Nanobody mutations against a ParE-like toxin domain

The site on this ParE-like type II toxin domain from Actinomycetota poses a mixed chemical problem. A helical stretch sets nonpolar side chains among acidic, amide and basic ones, and a neighboring strand is flanked by acidic loop residues. A binder must cover the nonpolar surface without burying polar groups that lack partners.

Target sequence: MEYQLKFHPAAAKDLFKLAKNSKALGQIIIDNHLPKIVGDPLNAGRRKKGDLSHIFGYNFNYQRVSYRILYQVENDTVRIIALGVHDVAYKKAKKRREQ

Starting nanobody sequence: EVQLLESGGGLVQPGGSLRLSCAASGRTTSFSVMAWFRQAPGKERELVSEIWKGGDTNYADSVKGRFTISRDNSKNTLYLQMNSLKPEDTAVYYCNAKVLRNGRLSRYWGQGTLVTVSS

Predicted complex (target, then binder):
């Protein structure tokens, strides 16, 4: 199954802000983490429960900080809805999932 | 049109070493990940090792400590140093590369190089 990656507009801004604060972080997200997600979205992240039961969470650590990428999978589309440090990304995804 | 061409396969005795190379040609790009896969007769193709653009590596448990993956980004070349070879390492080894473009993950495969480990 080949998937296509798309961004919620606010998630694109999330990535831009992270990359502006750290070029290396932005580069690792683009070069490593996003390809892992789009390559195998059902297994790269874990399906969330509760309020986010239709959302997958992908976690990674960078320089001792835990980051999350939250996304939805519909048909062949992987839609990135939030990126950031763990609890902040969760709150953003909850607000954006209907948008 | 990207082409991957493996080389360095051959016949080697148990305990021996080989170094595989994979050269990328054509409209080359900076791949997100490059990998070696292998397929023994009658078996499914399996991941041997992968190396991500940022330097992260992964190895199948059966080859850890014996195989070393590396890449030369300036030459778009992937290497696999195989030491302490065993008969169970006998397989066709394939080079694989992936890049994310226009929201899709493009995959490229080489033709394979045969490694035979036998006394």
């Amino acid at each position: 199954m080949e998937y296509q990656l798309k961004f919620h507009p606010a998630a694109a801004k999330d990535l831009f802000k992270l990359a502006k604060n750290s070029k290396a972080l932005g580069q690792i997200i683009i070069d490593n983490h996003l390809p892992k997600i789009v390559g195998d979205p059902l297994n790269a992240g874990r399906r969330k429960k509760g309020d986010l039961s239709h959302i997958f969470g992908y976690n990674f650590n960078y320089q001792r900080v835990s980051y999350r990428i939250l996304y939805q999978v519909e048909n062949d589309t992987v839609r990135i809805i939030a990126l950031g440090v763990h609890d902040v990304a969760y709150k953003k995804a909850k607000k954006r999932r209907e948008q | 049109e990207v082409q991957l061409l493996e080389s360095g396969g051959g016949l080697v005795q148990p305990g021996g070493s080989l170094r595989l190379s994979c050269a990328a040609s054509g409209r080359t790009t900076s791949f997100s990940v490059m990998a070696w896969f292998r397929q023994a007769p009658g078996k499914e193709r399996e991941l041997v090792s992968e190396i991500w653009k940022g330097g992260d590596t992964n190895y199948a448990d059966s080859v850890k400590g014996r195989f070393t993956i590396s890449r030369d980004n300036s030459k778009n070349t992937l290497y696999l140093q195989m030491n302490s070879l065993k008969p169970e390492d006998t397989a066709v080894y394939y080079c694989n590369a992936k890049v994310l473009r226009n929201g899709r993950l493009s995959r490229y495969w080489g033709q394979g190089t045969l490694v035979t480990v036998s006394s």

All structures and binding changes are computational predictions, and none is confirmed by measurement. Numbering is sequential along each chain and follows no antibody scheme. Mutations are always in the binder, and each mutant is compared with the parent sequence, the best design at that point.

Mutant 1. K53N/L100W alters a CDR2 lysine that forms a salt bridge with target D31 and a CDR3 leucine lying against target L34, P35 and V38. Following these mutations, the complex shows severely impaired predicted binding. No reliable pose emerges. Crowding by tryptophan or loss of the charge pair may be responsible, and the parent sequence stands.

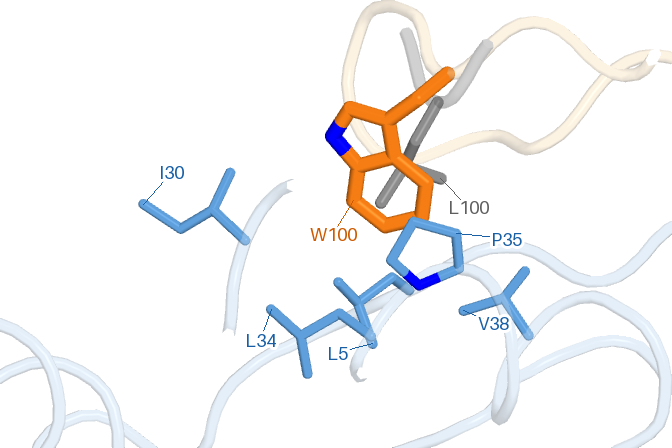
L100W near target L34, P35 and V38, with the old side chain gray, the new one orange and target residues blue. These views use one predicted model apiece and draw its polar contacts as dashes; the description keeps to bonds found in a majority of the models.

Mutant 2. G103L/S106K changes two CDR3 residues: G103 shares a backbone hydrogen bond with target L5, and S106 has no steady contact. The pair is predicted to make the nanobody a tighter binder. L103 keeps the hydrogen bond and adds packing on target L5 and F7, a plausible hydrophobic gain, while K106 stays uninvolved. Binder L105 gains target P35, and binder L100 loses target L34. This mutant becomes the parent sequence.

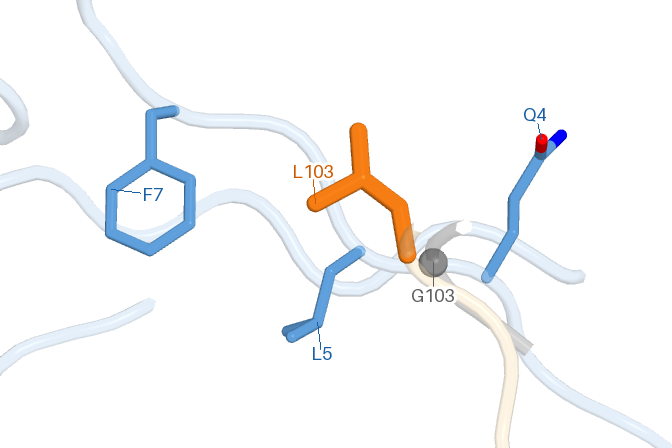
G103L beside target Q4, L5 and F7.

Mutant 3. W52F/K98R/L103G/L105M replaces the CDR2 tryptophan resting on target N32, P35 and K36, a CDR3 lysine without contacts, the new leucine, and a leucine covering target P35 and V38. In the model, this set strongly favors complex formation. F52 and M105 preserve their predecessors' contacts, R98 makes none, and G103 keeps only its backbone bond. Binder G54 gains backbone hydrogen bonds to target D31 and N32, and G55 to N32, while binder S32 and K53 lose polar links to target D31. The smaller ring may let CDR2 settle closer, though no mutation is isolated. All four carry forward.

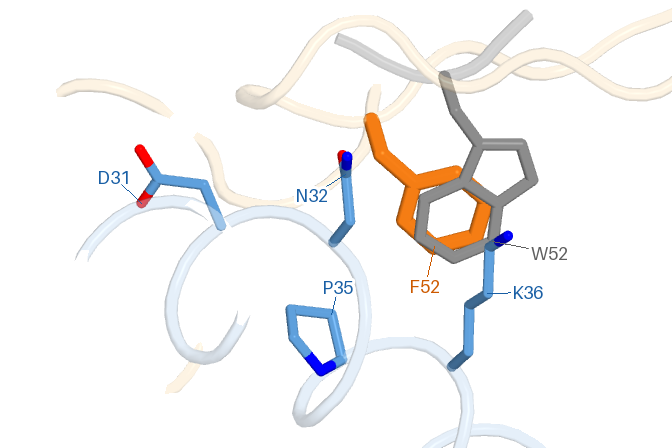
W52F with target D31, N32, P35 and K36.

Mutant 4. S32I/V99L changes a CDR1 serine touching target P35 and a CDR3 valine with no steady contact. With both in place, predicted binding is essentially unchanged. I32 reaches target D31 as well as P35, and L99 makes no contact. Binder D56 and N102 gain backbone hydrogen bonds with target N32 and Q4, respectively. These additions bring no evident benefit, and the parent sequence stays.

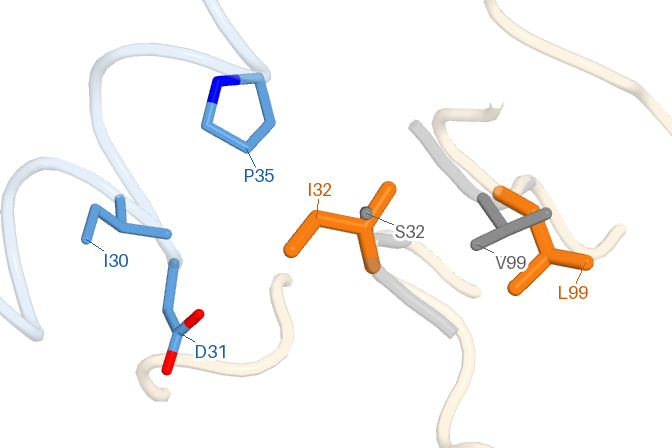
S32I/V99L, shown with target I30, D31 and P35.

Mutant 5. S32D/F52W puts an acid at the serine beside target P35 and restores tryptophan over target N32, P35 and K36. The mutant is expected to be a much looser binder and is discarded. It has no dependable pose. Since earlier designs accommodate W52, the likelier cause is the new carboxylate near target D31 and nonpolar P35.

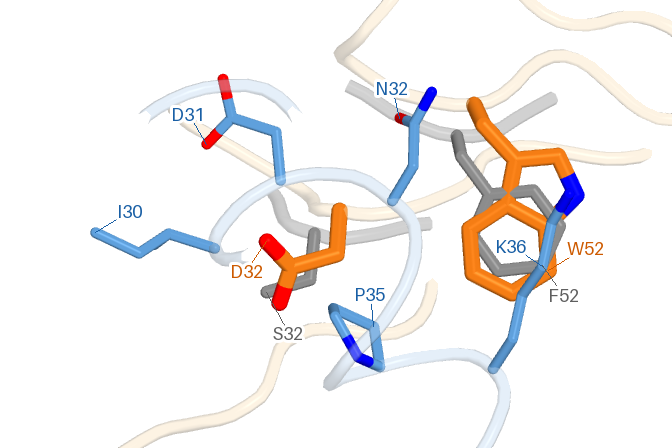
S32D/F52W near target D31, N32, P35 and K36.

Mutant 6. G54H/D56V/L100F/R104S alters both CDR2 and CDR3. G54 hydrogen-bonds to target D31 and N32, D56 to target N32, and R104 to target Q4. D56 and R104 also form salt bridges with target K36 and D76, respectively, and L100 touches target V38. The combination is computed to disfavor complex formation heavily and is dropped. Its placement is uncertain, plausibly because two charge pairs vanish while a tightly placed glycine gains bulk.

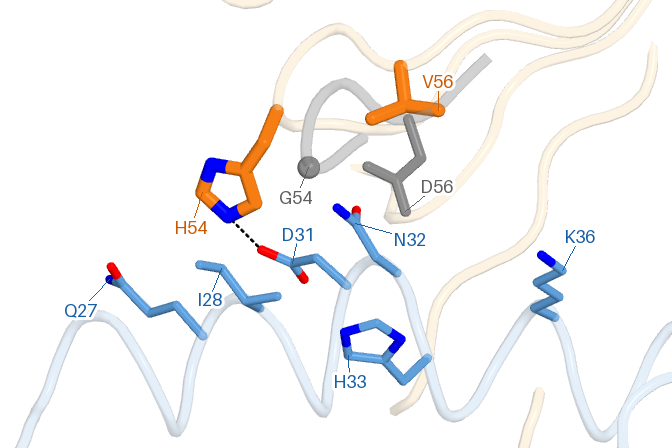
G54H/D56V near target D31, N32, H33 and K36.

Mutant 7. D56E/R107Q lengthens the acid that engages target N32 and K36 and neutralizes the CDR3 arginine paired with target E2. Following this change, modelled binding is sharply impaired. E56 keeps the salt bridge but loses target N32, Q107 has no steady partner, and binder G54 loses its bond to target D31. Side-chain length at 56, charge at 107, or both appear to matter. Neither mutation is kept.

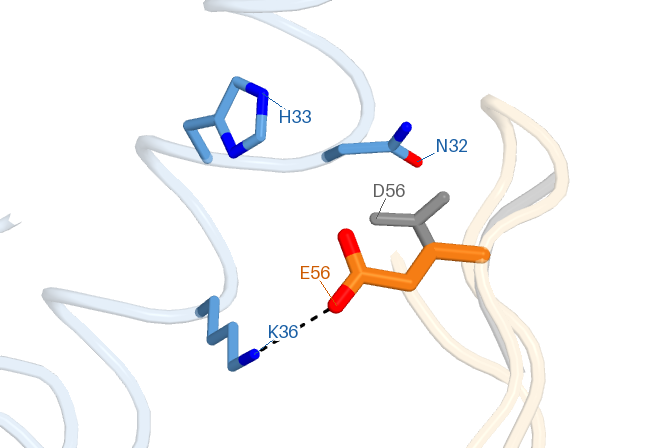
D56E with target N32, H33 and K36.

Mutant 8. S32I/R101V revisits the serine beside target P35 and replaces a CDR3 arginine that has no steady contact. The prediction is a tighter binder than the parent sequence. I32 covers target D31 and P35, the backbone bonds of mutant 4 reappear, and binder L100 leaves target V38. Neither V101 nor the L99 of mutant 4 touches the target, so contacts do not explain the different outcomes. Both mutations join the parent sequence.

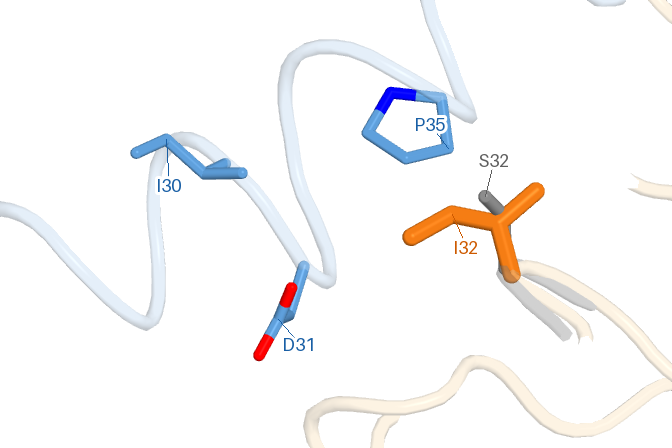
S32I beside target I30, D31 and P35.

Mutant 9. I32V/F52I shortens the isoleucine on target D31 and P35 and removes the ring over target N32, P35 and K36. The pair is predicted to disfavor complex formation strongly and is not retained. No convincing pose is found. Two smaller, branched side chains may cover target P35 poorly.

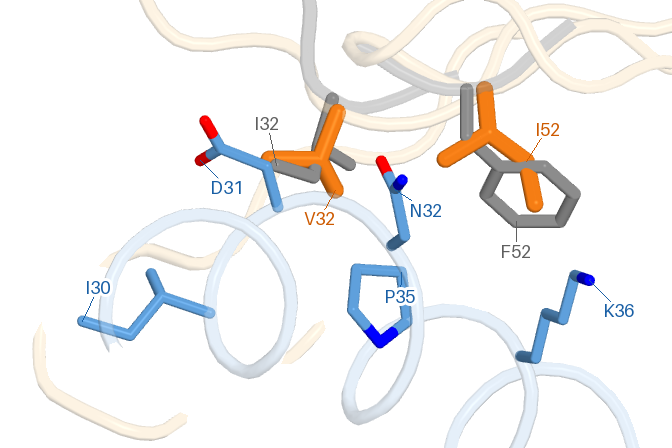
I32V/F52I around target D31, N32, P35 and K36.

Mutant 10. I32L/F52Y/R104W/R107T changes the same two residues on the helix, plus the arginines paired with target D76 and E2. The resulting complex shows greatly impaired computed binding. L32 loses target D31, whereas Y52 keeps the ring contacts. W104 lies against target Y3, Q4 and D76, and T107 hydrogen-bonds to target E2. Binder M105 trades target P35 for a backbone bond with Y3, and binder N102 loses target Q4. The new contacts probably cannot replace two salt bridges, and the parent sequence remains.

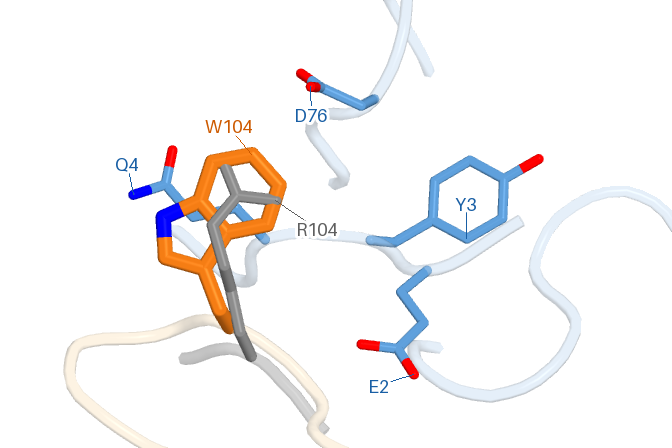
R104W among target E2, Y3, Q4 and D76.

Mutant 11. F52N/R104V replaces the ring on target N32, P35 and K36 and the arginine engaging target Q4 and D76. These mutations likely make the nanobody a far looser binder in the model, and are set aside. The pose is unresolved. Asparagine offers little nonpolar surface, and valine cannot pair with an acid, so both ends of the site may suffer.

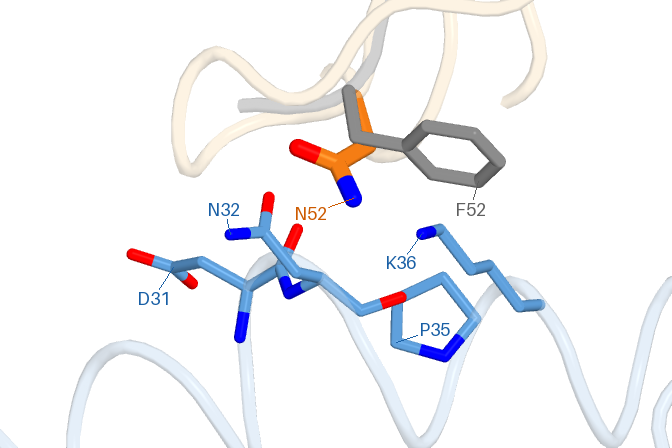
F52N, overlaid on the parent pose, with target N32, P35 and K36.

Mutant 12. F52L/G103S changes that ring again, together with the glycine bonded to the target L5 backbone. By prediction, the pair greatly disfavors complex formation and is not adopted. No reliable pose results. Position 103 accepts leucine in mutant 2, so loss of the flat aromatic face is the stronger suspect.

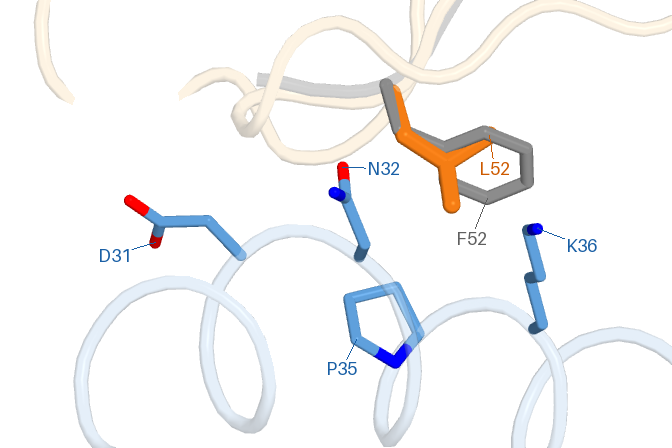
F52L, overlaid on the parent pose, with target N32, P35 and K36.

Mutant 13. F52P/G103T alters the same contacts with the target helix and L5. Following these mutations, predicted binding is severely impaired, and the parent sequence holds. The binder has no settled placement. Proline removes the aromatic face and may distort CDR2, although threonine could also contribute.

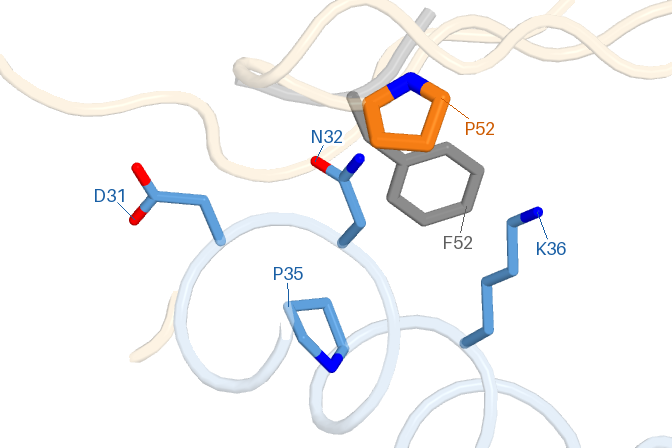
F52P near target D31, N32, P35 and K36.

Mutant 14. F52M/D56T/M105L/R107G replaces the ring and acid engaging target N32 and K36, the methionine on target P35 and V38, and the arginine at target E2. The expected result is a much looser binder, which is discarded. No trustworthy pose forms, perhaps because the ring and two salt bridges go together.

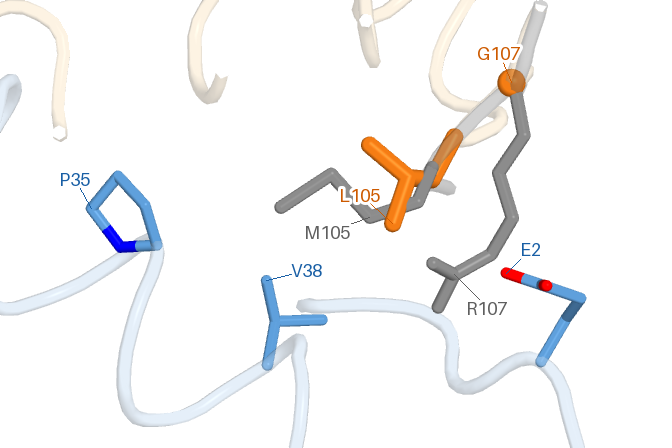
M105L/R107G, overlaid on the parent pose, with target E2, P35 and V38.

Mutant 15. F52Y/M105L adds a hydroxyl to the ring over target N32, P35 and K36 and swaps the methionine touching target P35 and V38. The pair is predicted to leave complex formation about the same. Y52 keeps the ring contacts, while L105 touches only target V38. This tolerance suggests that other mutations drive the losses in mutants 10 and 14. The parent sequence is kept.

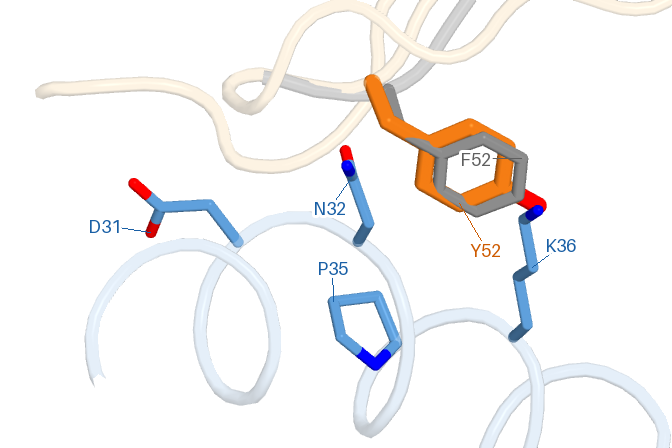
F52Y with target D31, N32, P35 and K36.

Mutant 16. I32M/G54K changes the isoleucine on target D31 and P35 and the glycine whose backbone bonds to target D31 and N32. With this pair, modelled binding is heavily impaired. No credible pose emerges. As in mutant 6, a side chain at 54 may obstruct the close approach of CDR2, but it is never tested alone. The parent sequence stands.

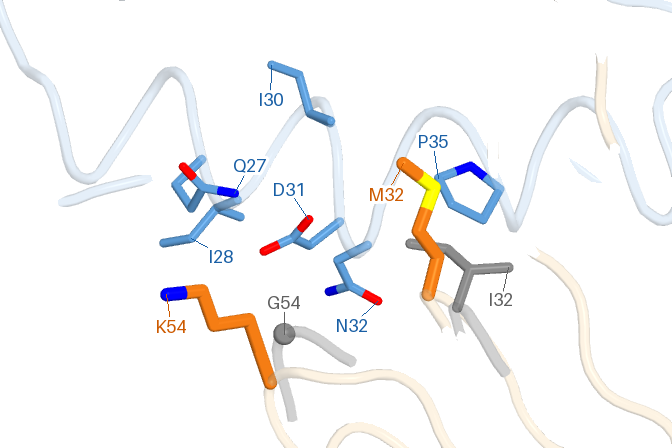
I32M/G54K near target I30, D31, N32 and P35.

The best design is mutant 8, which carries S32I/W52F/K98R/R101V/L105M/S106K. It has a confidently modelled interface and far better predicted binding than the starting nanobody.

Final sequence: EVQLLESGGGLVQPGGSLRLSCAASGRTTSFIVMAWFRQAPGKERELVSEIFKGGDTNYADSVKGRFTISRDNSKNTLYLQMNSLKPEDTAVYYCNARVLVNGRMKRYWGQGTLVTVSS

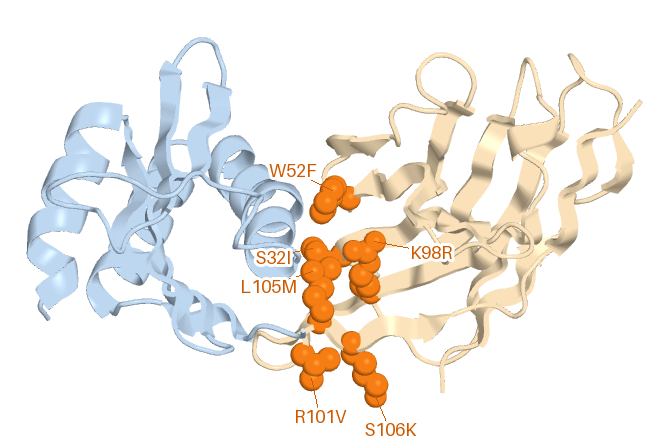
The final complex, with the target pale blue, the binder pale orange and side chains that differ from the start as orange spheres.

Against the target helix, the predictions favor an aromatic ring at binder position 52, either phenylalanine or tyrosine, with isoleucine at 32 and methionine or leucine at 105 covering the surface around target P35 and V38. They favor glycines at binder 54 and 55 for backbone bonding around target D31 and N32, and aspartate at 56 to engage both target N32 and K36. Along the strand, they favor a backbone bond from binder 103 to target L5, and arginines at 104 and 107 facing target D76 and E2. The changes to avoid are a nonaromatic residue at 52, an acid at 32, bulk at 54 and loss of these salt bridges, although each is inferred from mutants carrying several mutations.